Target, a DUF2188 domain-containing protein from Pseudomonadaceae: MTLALKCIVKFDGAGFWTNTVKGKRASCTANDRTAAERLADRLFGEGKATVKQQSSEPGDRDKYIASRWLLTGEALLSGQEQSHA

Starting binder, a nanobody: QVQLVESGGGLVQAGGSLRLSCAVSGRTSSIYTVGWFRQAPGKEREFVATIMWSGGWILYADSVKGRFTISRDTAKNMVFLQMNSLKIEDTALYYCAVRLKDTTGRGTAPEYYAYWGQGTQVTVSS

Here is the predicted structure of the unmutated complex.
Amino acid sequence: MTLALKCIVKFDGAGFWTNTVKGKRASCTANDRTAAERLADRLFGEGKATVKQQSSEPGDRDKYIASRWLLTGEALLSGQEQSHA
Amino acid sequence: QVQLVESGGGLVQAGGSLRLSCAVSGRTSSIYTVGWFRQAPGKEREFVATIMWSGGWILYADSVKGRFTISRDTAKNMVFLQMNSLKIEDTALYYCAVRLKDTTGRGTAPEYYAYWGQGTQVTVSS
Repeated sequence: MTLALKCIVKFDGAGFWTNTVKGKRASCTANDRTAAERLADRLFGEGKATVKQQSSEPGDRDKYIASRWLLTGEALLSGQEQSHA
Repeated sequence: QVQLVESGGGLVQAGGSLRLSCAVSGRTSSIYTVGWFRQAPGKEREFVATIMWSGGWILYADSVKGRFTISRDTAKNMVFLQMNSLKIEDTALYYCAVRLKDTTGRGTAPEYYAYWGQGTQVTVSS
């Protein structure tokens, strides 16, 4: 069953961090796309999801939102959907 | 292994503008961010703004947001702080500082910055 989840990625001066989605979050010091990919892996299992950058929204810059993402994967058939903490 | 030299400080009336410069040299490939801090007499160093060296991502302290603009010129290894609408409380010694790529920890506290300039004085008068 295909599931689509949204996330945002923020720059905090020290790296790129996702918001919390279904109890999980991820980060990357180097770039925002990698942070989103790591979150997708944590939600759906490694390599089981795709990420698609979404349009920015008014006010994103003032809130330090670097990018917005749609994360798409198979939630119920993946044996790798548990957190990799 | 990174050297920083600030310039552009001076005396300016409230409401006025100044542009600070930070010349960056040495092992610039190790730099994650270059930031500006300030220290008024009797106070701790205070974060002002930071810019990611290789991506241009920016963060400001709430107290300067909308009035100050950080930027960089990668060809000249320079970082700038444009300060507009200056207030008396902006009076301080302004430092540029470097956070390295291998630094761990979140936030913008001064201890996360490995290299510092000598500072340039900004004095805002009424």

The site centres on the target's D12–G15 loop, flanked by strand residues F11, F16 and W17, with T29, D62, Y64 and A66 nearby. The nanobody meets it with all three CDRs and with framework residues Y60 and K65. Numbering runs sequentially along each chain, without an antibody scheme.

All structures and binding outcomes here are computed, not measured. Each variant is built from and compared with the incumbent, the best design so far.

## Variant 1: L59Y/L100P/T104P

The binder's L59, in CDR2, rests against target Y64, while L100 and T104 in CDR3 have no lasting target contact. With L59Y/L100P/T104P, computed binding goes up, and this becomes the incumbent.

Y59 keeps Y64 and also reaches target F11, D12 and G13. Binder T50 and T108 now meet G13, while R99 loosens from target A14. The larger ring plausibly covers more of the loop, but the prolines, which stay off the target, may contribute by stiffening CDR3.

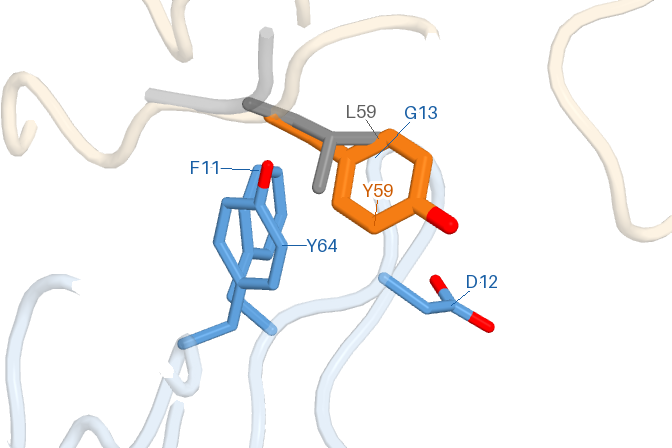
L59Y beside target F11, D12, G13 and Y64, with the old side chain gray, the new one orange and the target blue. Only one of the repeated predictions is pictured each time, with dashes for its possible hydrogen bonds; the text goes by what most predictions agree on, which may be fewer bonds.

## Variant 2: W57Y/Y59L

W57Y/Y59L alters two CDR2 aromatics: W57 lies against target F11, F16 and A66, and Y59 spans F11–G13 and Y64. Predicted affinity is much lower.

Y57 keeps its neighbours and adds a hydrogen bond to target D32, and binder R99 regains A14. However, L59 no longer reaches F11 or D12, and binder T50 leaves G13. The new hydrogen bond apparently cannot make up for smaller side chains.

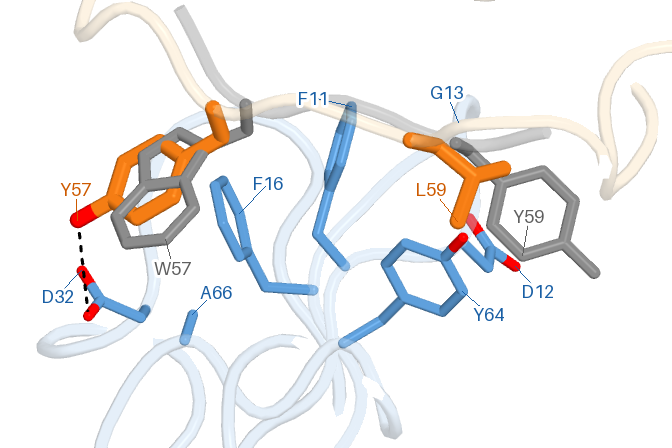
W57Y/Y59L with target F11, D12, G13, F16, D32, Y64 and A66.

## Variant 3: T50K

T50K replaces a short CDR2 residue that touches target G13. It is predicted to be very harmful.

No reliable binding pose emerges. Glycine lets a partner approach the backbone closely, and a long, charged lysine probably cannot fit that space.

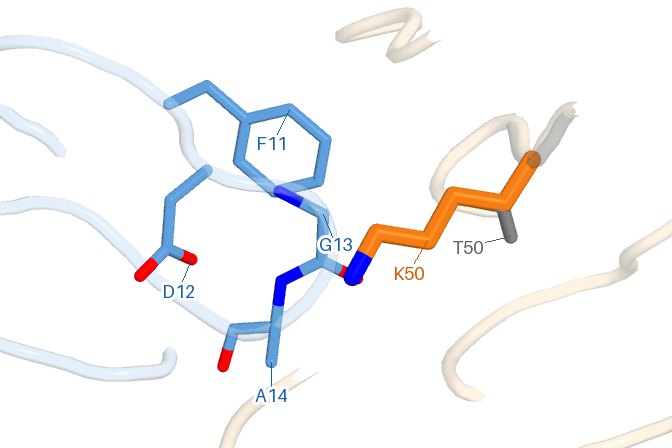
T50K overlaid on the incumbent's pose, near target F11–A14.

## Variant 4: M52Y/G107I

In CDR2, M52 contacts target F11, F16 and A30, while G107 in CDR3 grazes A14. Computed binding drops sharply with M52Y/G107I.

The pose becomes uncertain. Both replacements add bulk near the target, so either could cause crowding.

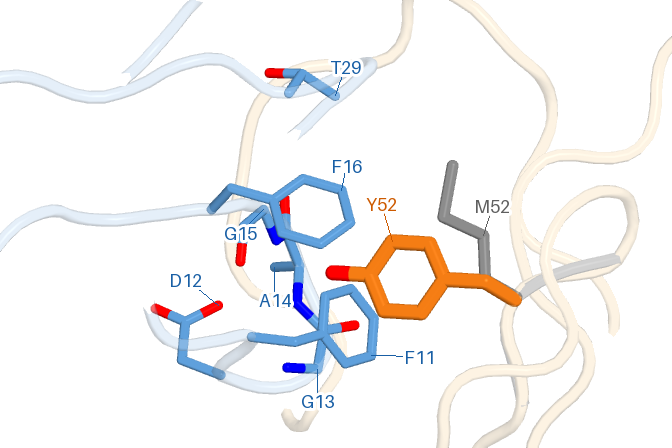
M52Y overlaid on the incumbent's pose, near target F11–F16 and T29.

## Variant 5: T50A/W57Y/Y59W

T50A/W57Y/Y59W changes the CDR2 residues covering target G13 (T50), F11, F16 and A66 (W57), and F11–G13 and Y64 (Y59). The result is a far lower predicted affinity.

The complex cannot be modelled with confidence. Keeping 57 and 59 aromatic is not enough in this combination, perhaps because ring shape matters, or because alanine leaves a gap.

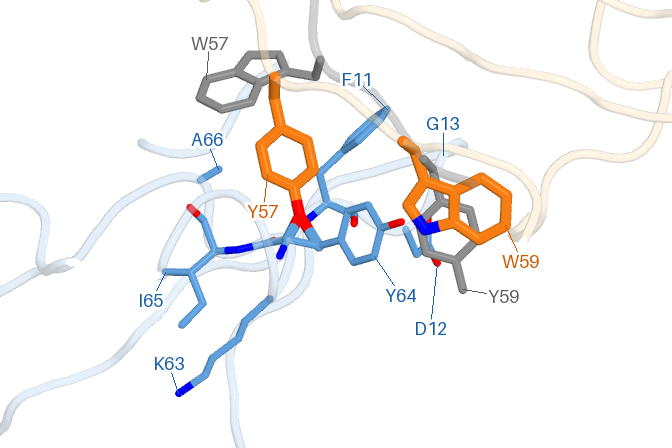
W57Y/Y59W with target F11–G13 and K63–A66.

## Variant 6: Y59H/R106H

Binder Y59 covers target F11–G13 and Y64. R106, in CDR3, forms a salt bridge with target D12 and leans on W17, close to the like-charged R25. Y59H/R106H sends computed binding steeply down.

No dependable pose remains. Histidine is shorter than either original and mostly uncharged, so it may fall short at either position.

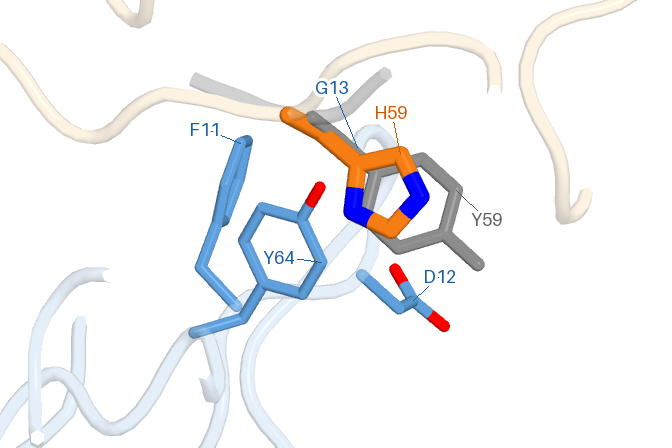
Y59H with target F11, D12, G13 and Y64.

## Variant 7: G107P

G107P acts alone on the CDR3 glycine that brushes target A14. Predicted affinity is much lower.

The binder has no trustworthy placement, a large effect for such a light contact. Glycine may permit a backbone shape or a close approach that proline's ring forbids.

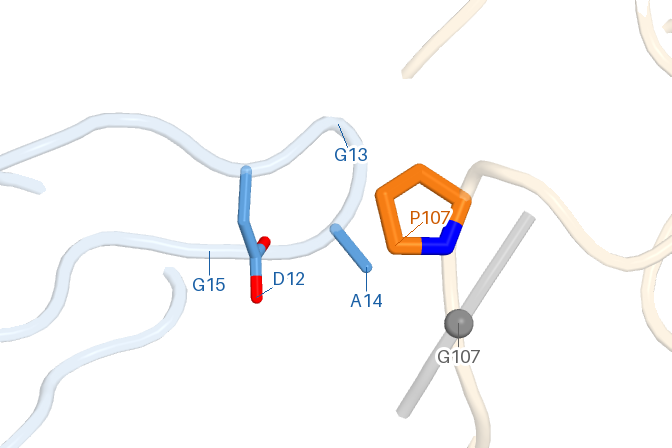
G107P overlaid on the incumbent's pose, near target D12–G15.

## Variant 8: I58T

I58, in CDR2, only skims target F11 and Y64. I58T is predicted to be helpful and is carried forward in the new incumbent.

T58 skims the same residues, so contacts do not explain the gain. Threonine keeps the branched shape that suits a strand, and its polarity may suit a partly exposed position.

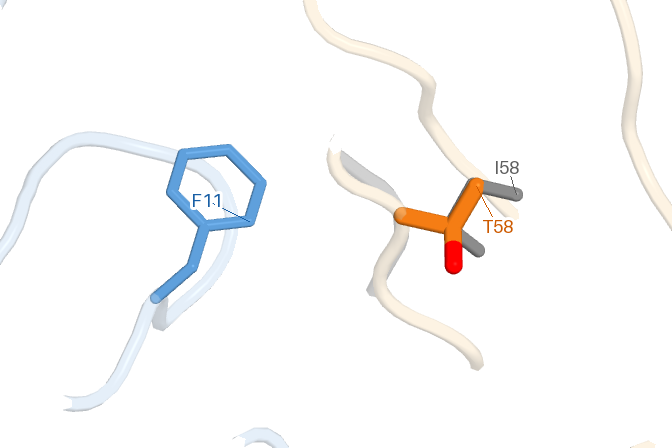
I58T beside target F11.

## Variant 9: M52I/Y59D

M52I/Y59D replaces the binder's methionine against target F11, F16 and A30, and its tyrosine across F11–G13 and Y64. Computed binding falls a long way.

The pose is unresolved. Branched isoleucine may fit less well than flexible methionine, and aspartate would put negative charge near target D12.

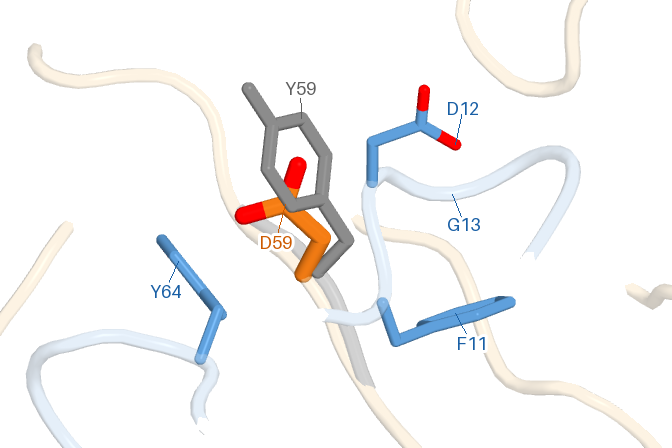
Y59D overlaid on the incumbent's pose, near target F11–G13 and Y64.

## Variant 10: Y59N/R99K

Y59N/R99K changes the binder's ring over target F11–G13 and Y64, along with a CDR3 arginine that just reaches A14. The pair is predicted to be very harmful.

No convincing complex forms. Since lysine preserves the charge at 99, losing the ring seems the likelier cause, though this variant cannot separate the two.

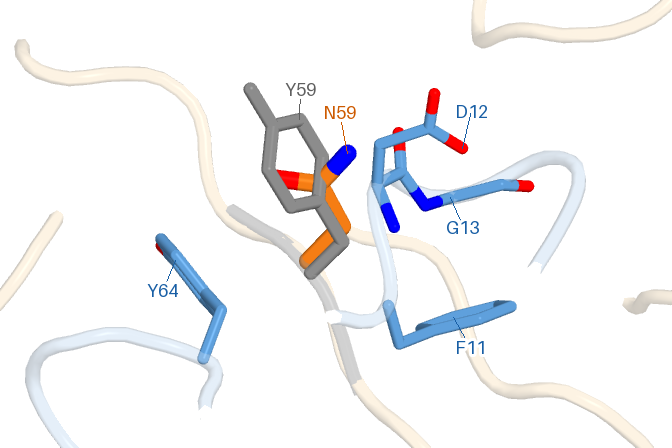
Y59N overlaid on the incumbent's pose, near target F11–G13 and Y64.

## Variant 11: T108V/A109G

In CDR3, T108 sits against target G13, and A109 makes no persistent contact. Predicted affinity is higher with T108V/A109G, which becomes the incumbent.

V108 still meets G13 and G109 stays clear, so no new contact accounts for the gain. Valine resembles threonine in shape but has no hydroxyl to bury, and glycine may help the loop settle.

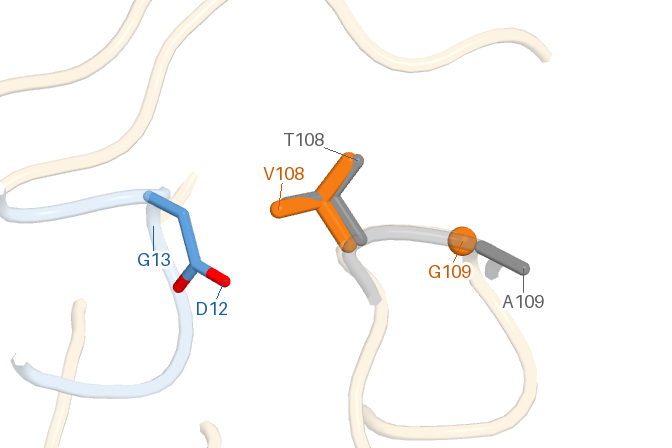
T108V/A109G with target D12 and G13.

## Variant 12: Y32F/Y59G/G107Y

The binder's Y32, in CDR1, hydrogen-bonds to the backbone of target A14, G15 and T29 and rests against A14 and T29. Y32F/Y59G/G107Y changes it together with Y59, over F11–G13 and Y64, and G107, beside A14. Computed binding goes far down.

The modelled pose is unreliable. Losing the hydroxyl at 32, losing the ring at 59 and adding bulk at 107 could each contribute.

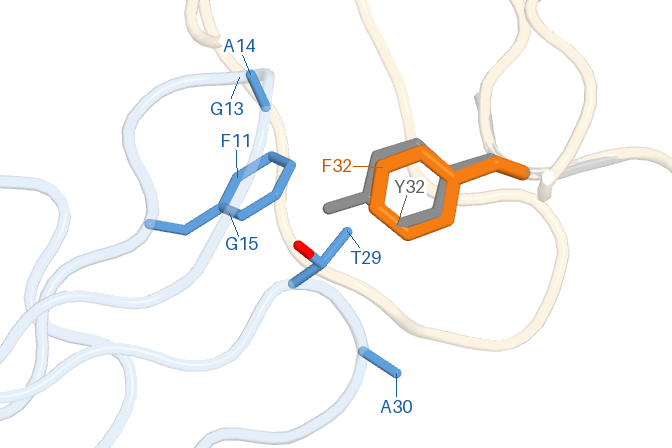
Y32F overlaid on the incumbent's pose, near target F11, G13–G15, T29 and A30.

## Variant 13: Y32N/M52I/W57V

Binder Y32 holds the target backbone at A14, G15 and T29, while M52 and W57 share target F11 and F16. With Y32N/M52I/W57V, predicted affinity is far lower.

No clear pose is found. All three side chains get shorter, probably leaving the backbone less well held and the phenylalanines less well covered.

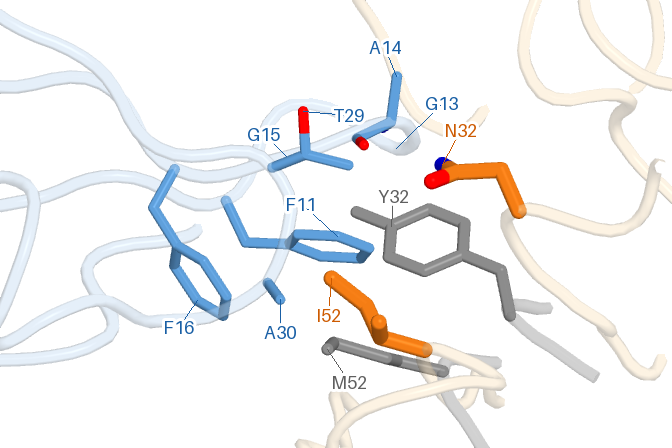
Y32N/M52I with target F11, G13–F16, T29 and A30.

## Variant 14: M52S/Y59Q/R106Y

M52S/Y59Q/R106Y replaces the binder's partners for target F11, F16 and A30 (M52), F11–G13 and Y64 (Y59), and D12 and W17 (R106). The combination is predicted to do substantial harm.

The binder's position is uncertain. Polar serine and glutamine probably suit the target's aromatic surface poorly, and tyrosine also removes the charge at 106.

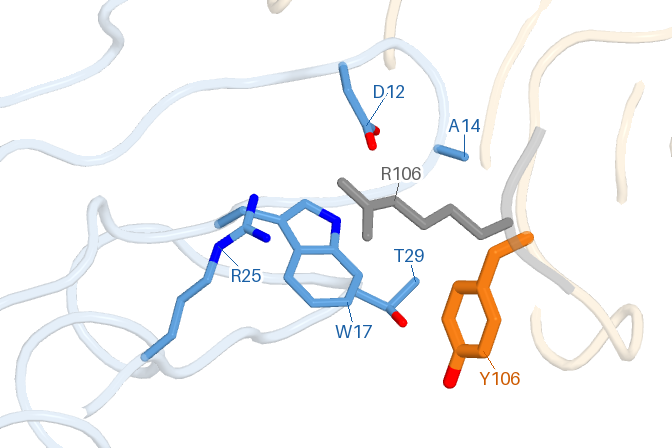
R106Y overlaid on the incumbent's pose, near target D12, A14, W17, R25 and T29.

## Variant 15: T58Y/R106H/G107I

Binder T58 lightly touches target F11 and Y64, R106 engages D12 and W17, and G107 grazes A14. T58Y/R106H/G107I lowers computed binding greatly.

No credible pose results. Replacing G107 is one suspect, given the result with proline, but the other replacements may matter too.

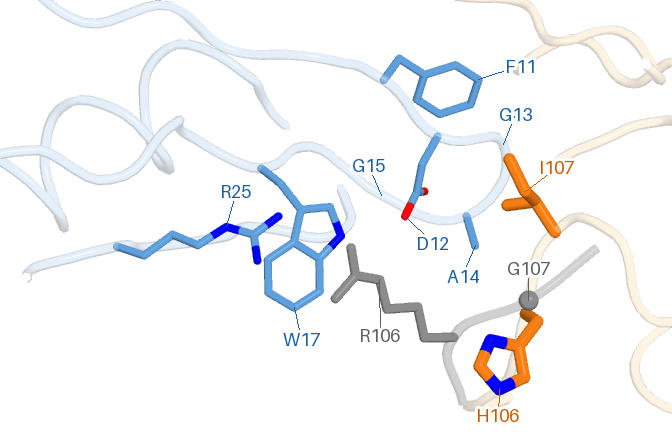
R106H/G107I overlaid on the incumbent's pose, near target F11–G15, W17 and R25.

## Variant 16: R106K

R106K replaces only the binder arginine that pairs with target D12 and lies against W17, near R25. It is predicted to be harmless, with affinity about unchanged, and the incumbent stays.

K106 keeps W17 but loses both the salt bridge and the close approach to R25. Lost attraction and relieved repulsion may cancel, or the contact with W17 may matter more than either.

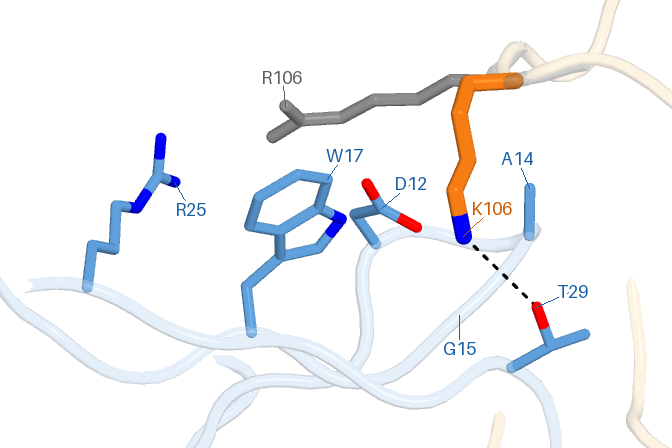
R106K with target D12, A14, G15, W17, R25 and T29.

## Variant 17: R99D/G107R

Binder R99 and G107 each make marginal contact with target A14. After R99D/G107R, predicted affinity is much lower.

D99 has no stable target contact, R107 still only brushes A14, and binder R106 loses its salt bridge to D12. Because R106K tolerates that loss, a wider disturbance of CDR3 seems the likelier explanation.

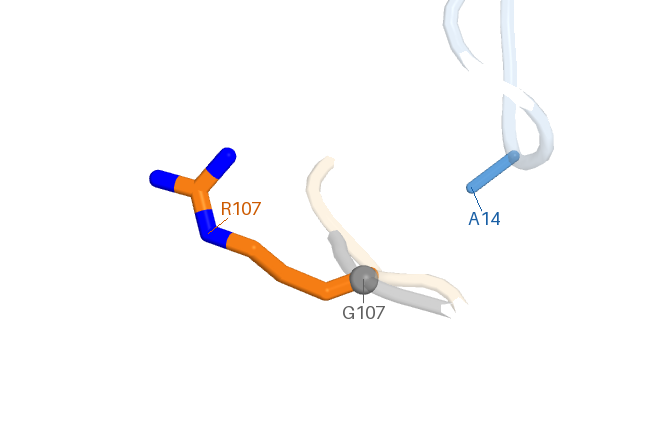
G107R beside target A14.

## Variant 18: Y59D

Y59D now acts alone on the binder's ring across target F11–G13 and Y64. Computed binding goes down heavily.

No well-defined pose survives, so this replacement is sufficient by itself for a large predicted loss. Aspartate probably both uncovers the target's rings and repels D12.

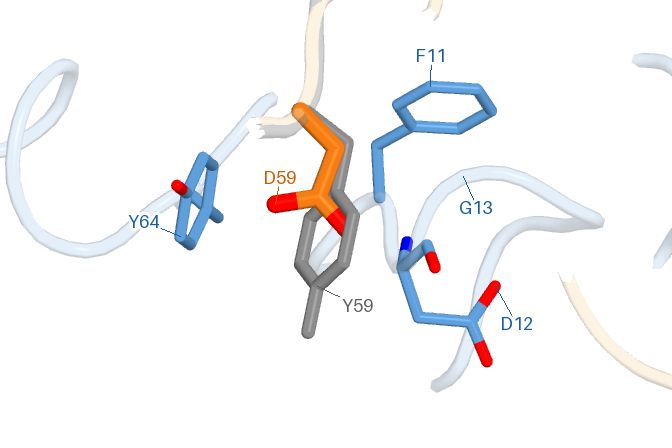
Y59D overlaid on the incumbent's pose, near target F11–G13 and Y64.

## Variant 19: Y32N/V108A

Y32N/V108A shortens the binder's contact with target A14, G15 and T29, and its contact with G13. The pair is predicted to be strongly harmful.

N32 keeps only a hydrogen bond to the A14 backbone, A108 no longer holds G13, and binder M52 slips from target A30. Both new side chains appear too short to maintain the fit.

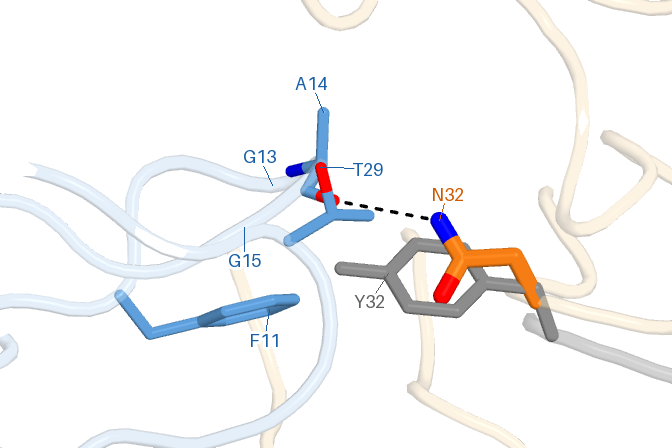
Y32N with target F11, G13–G15 and T29.

## What the predictions favor

The best design overall is variant 11, carrying I58T/L59Y/L100P/T104P/T108V/A109G. Its interface is modelled with confidence, and its predicted affinity is far higher than the starting binder's.

Final sequence: QVQLVESGGGLVQAGGSLRLSCAVSGRTSSIYTVGWFRQAPGKEREFVATIMWSGGWTYYADSVKGRFTISRDTAKNMVFLQMNSLKIEDTALYYCAVRPKDTPGRGVGPEYYAYWGQGTQVTVSS

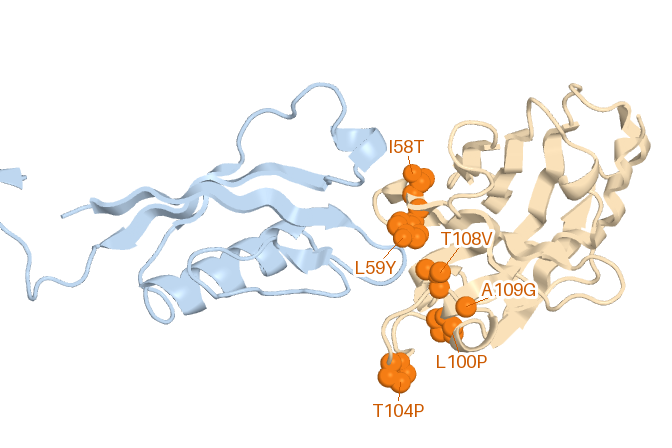
The final complex, with the target pale blue, the binder pale orange and side chains that differ from the start as orange spheres.

The predictions favor broad, largely nonpolar side chains in CDR2: M52 and W57 against target F11 and F16, and tyrosine at 59 reaching from Y64 to the D12–G13 loop. Binder Y32 supplies reach and hydrogen bonding to the target backbone, while framework Y60 and K65 hold target Y64 and D62. Support for M52, W57 and Y32 comes from contacts and combined replacements only.

Around target G13 and A14, the models prefer compact binder residues: threonine at 50, valine at 108 and glycine at 107. Position 106 accepts arginine or lysine against target W17, and the salt bridge appears dispensable. Threonine is preferred to isoleucine at 58, at the edge of the interface.

The clearest things to avoid are lysine at 50, aspartate at 59 and proline at 107, each predicted to be very harmful on its own. More tentatively, the predictions argue against shrinking the binder's aromatic contacts or adding bulk beside the target's D12–G15 loop at 50 or 107.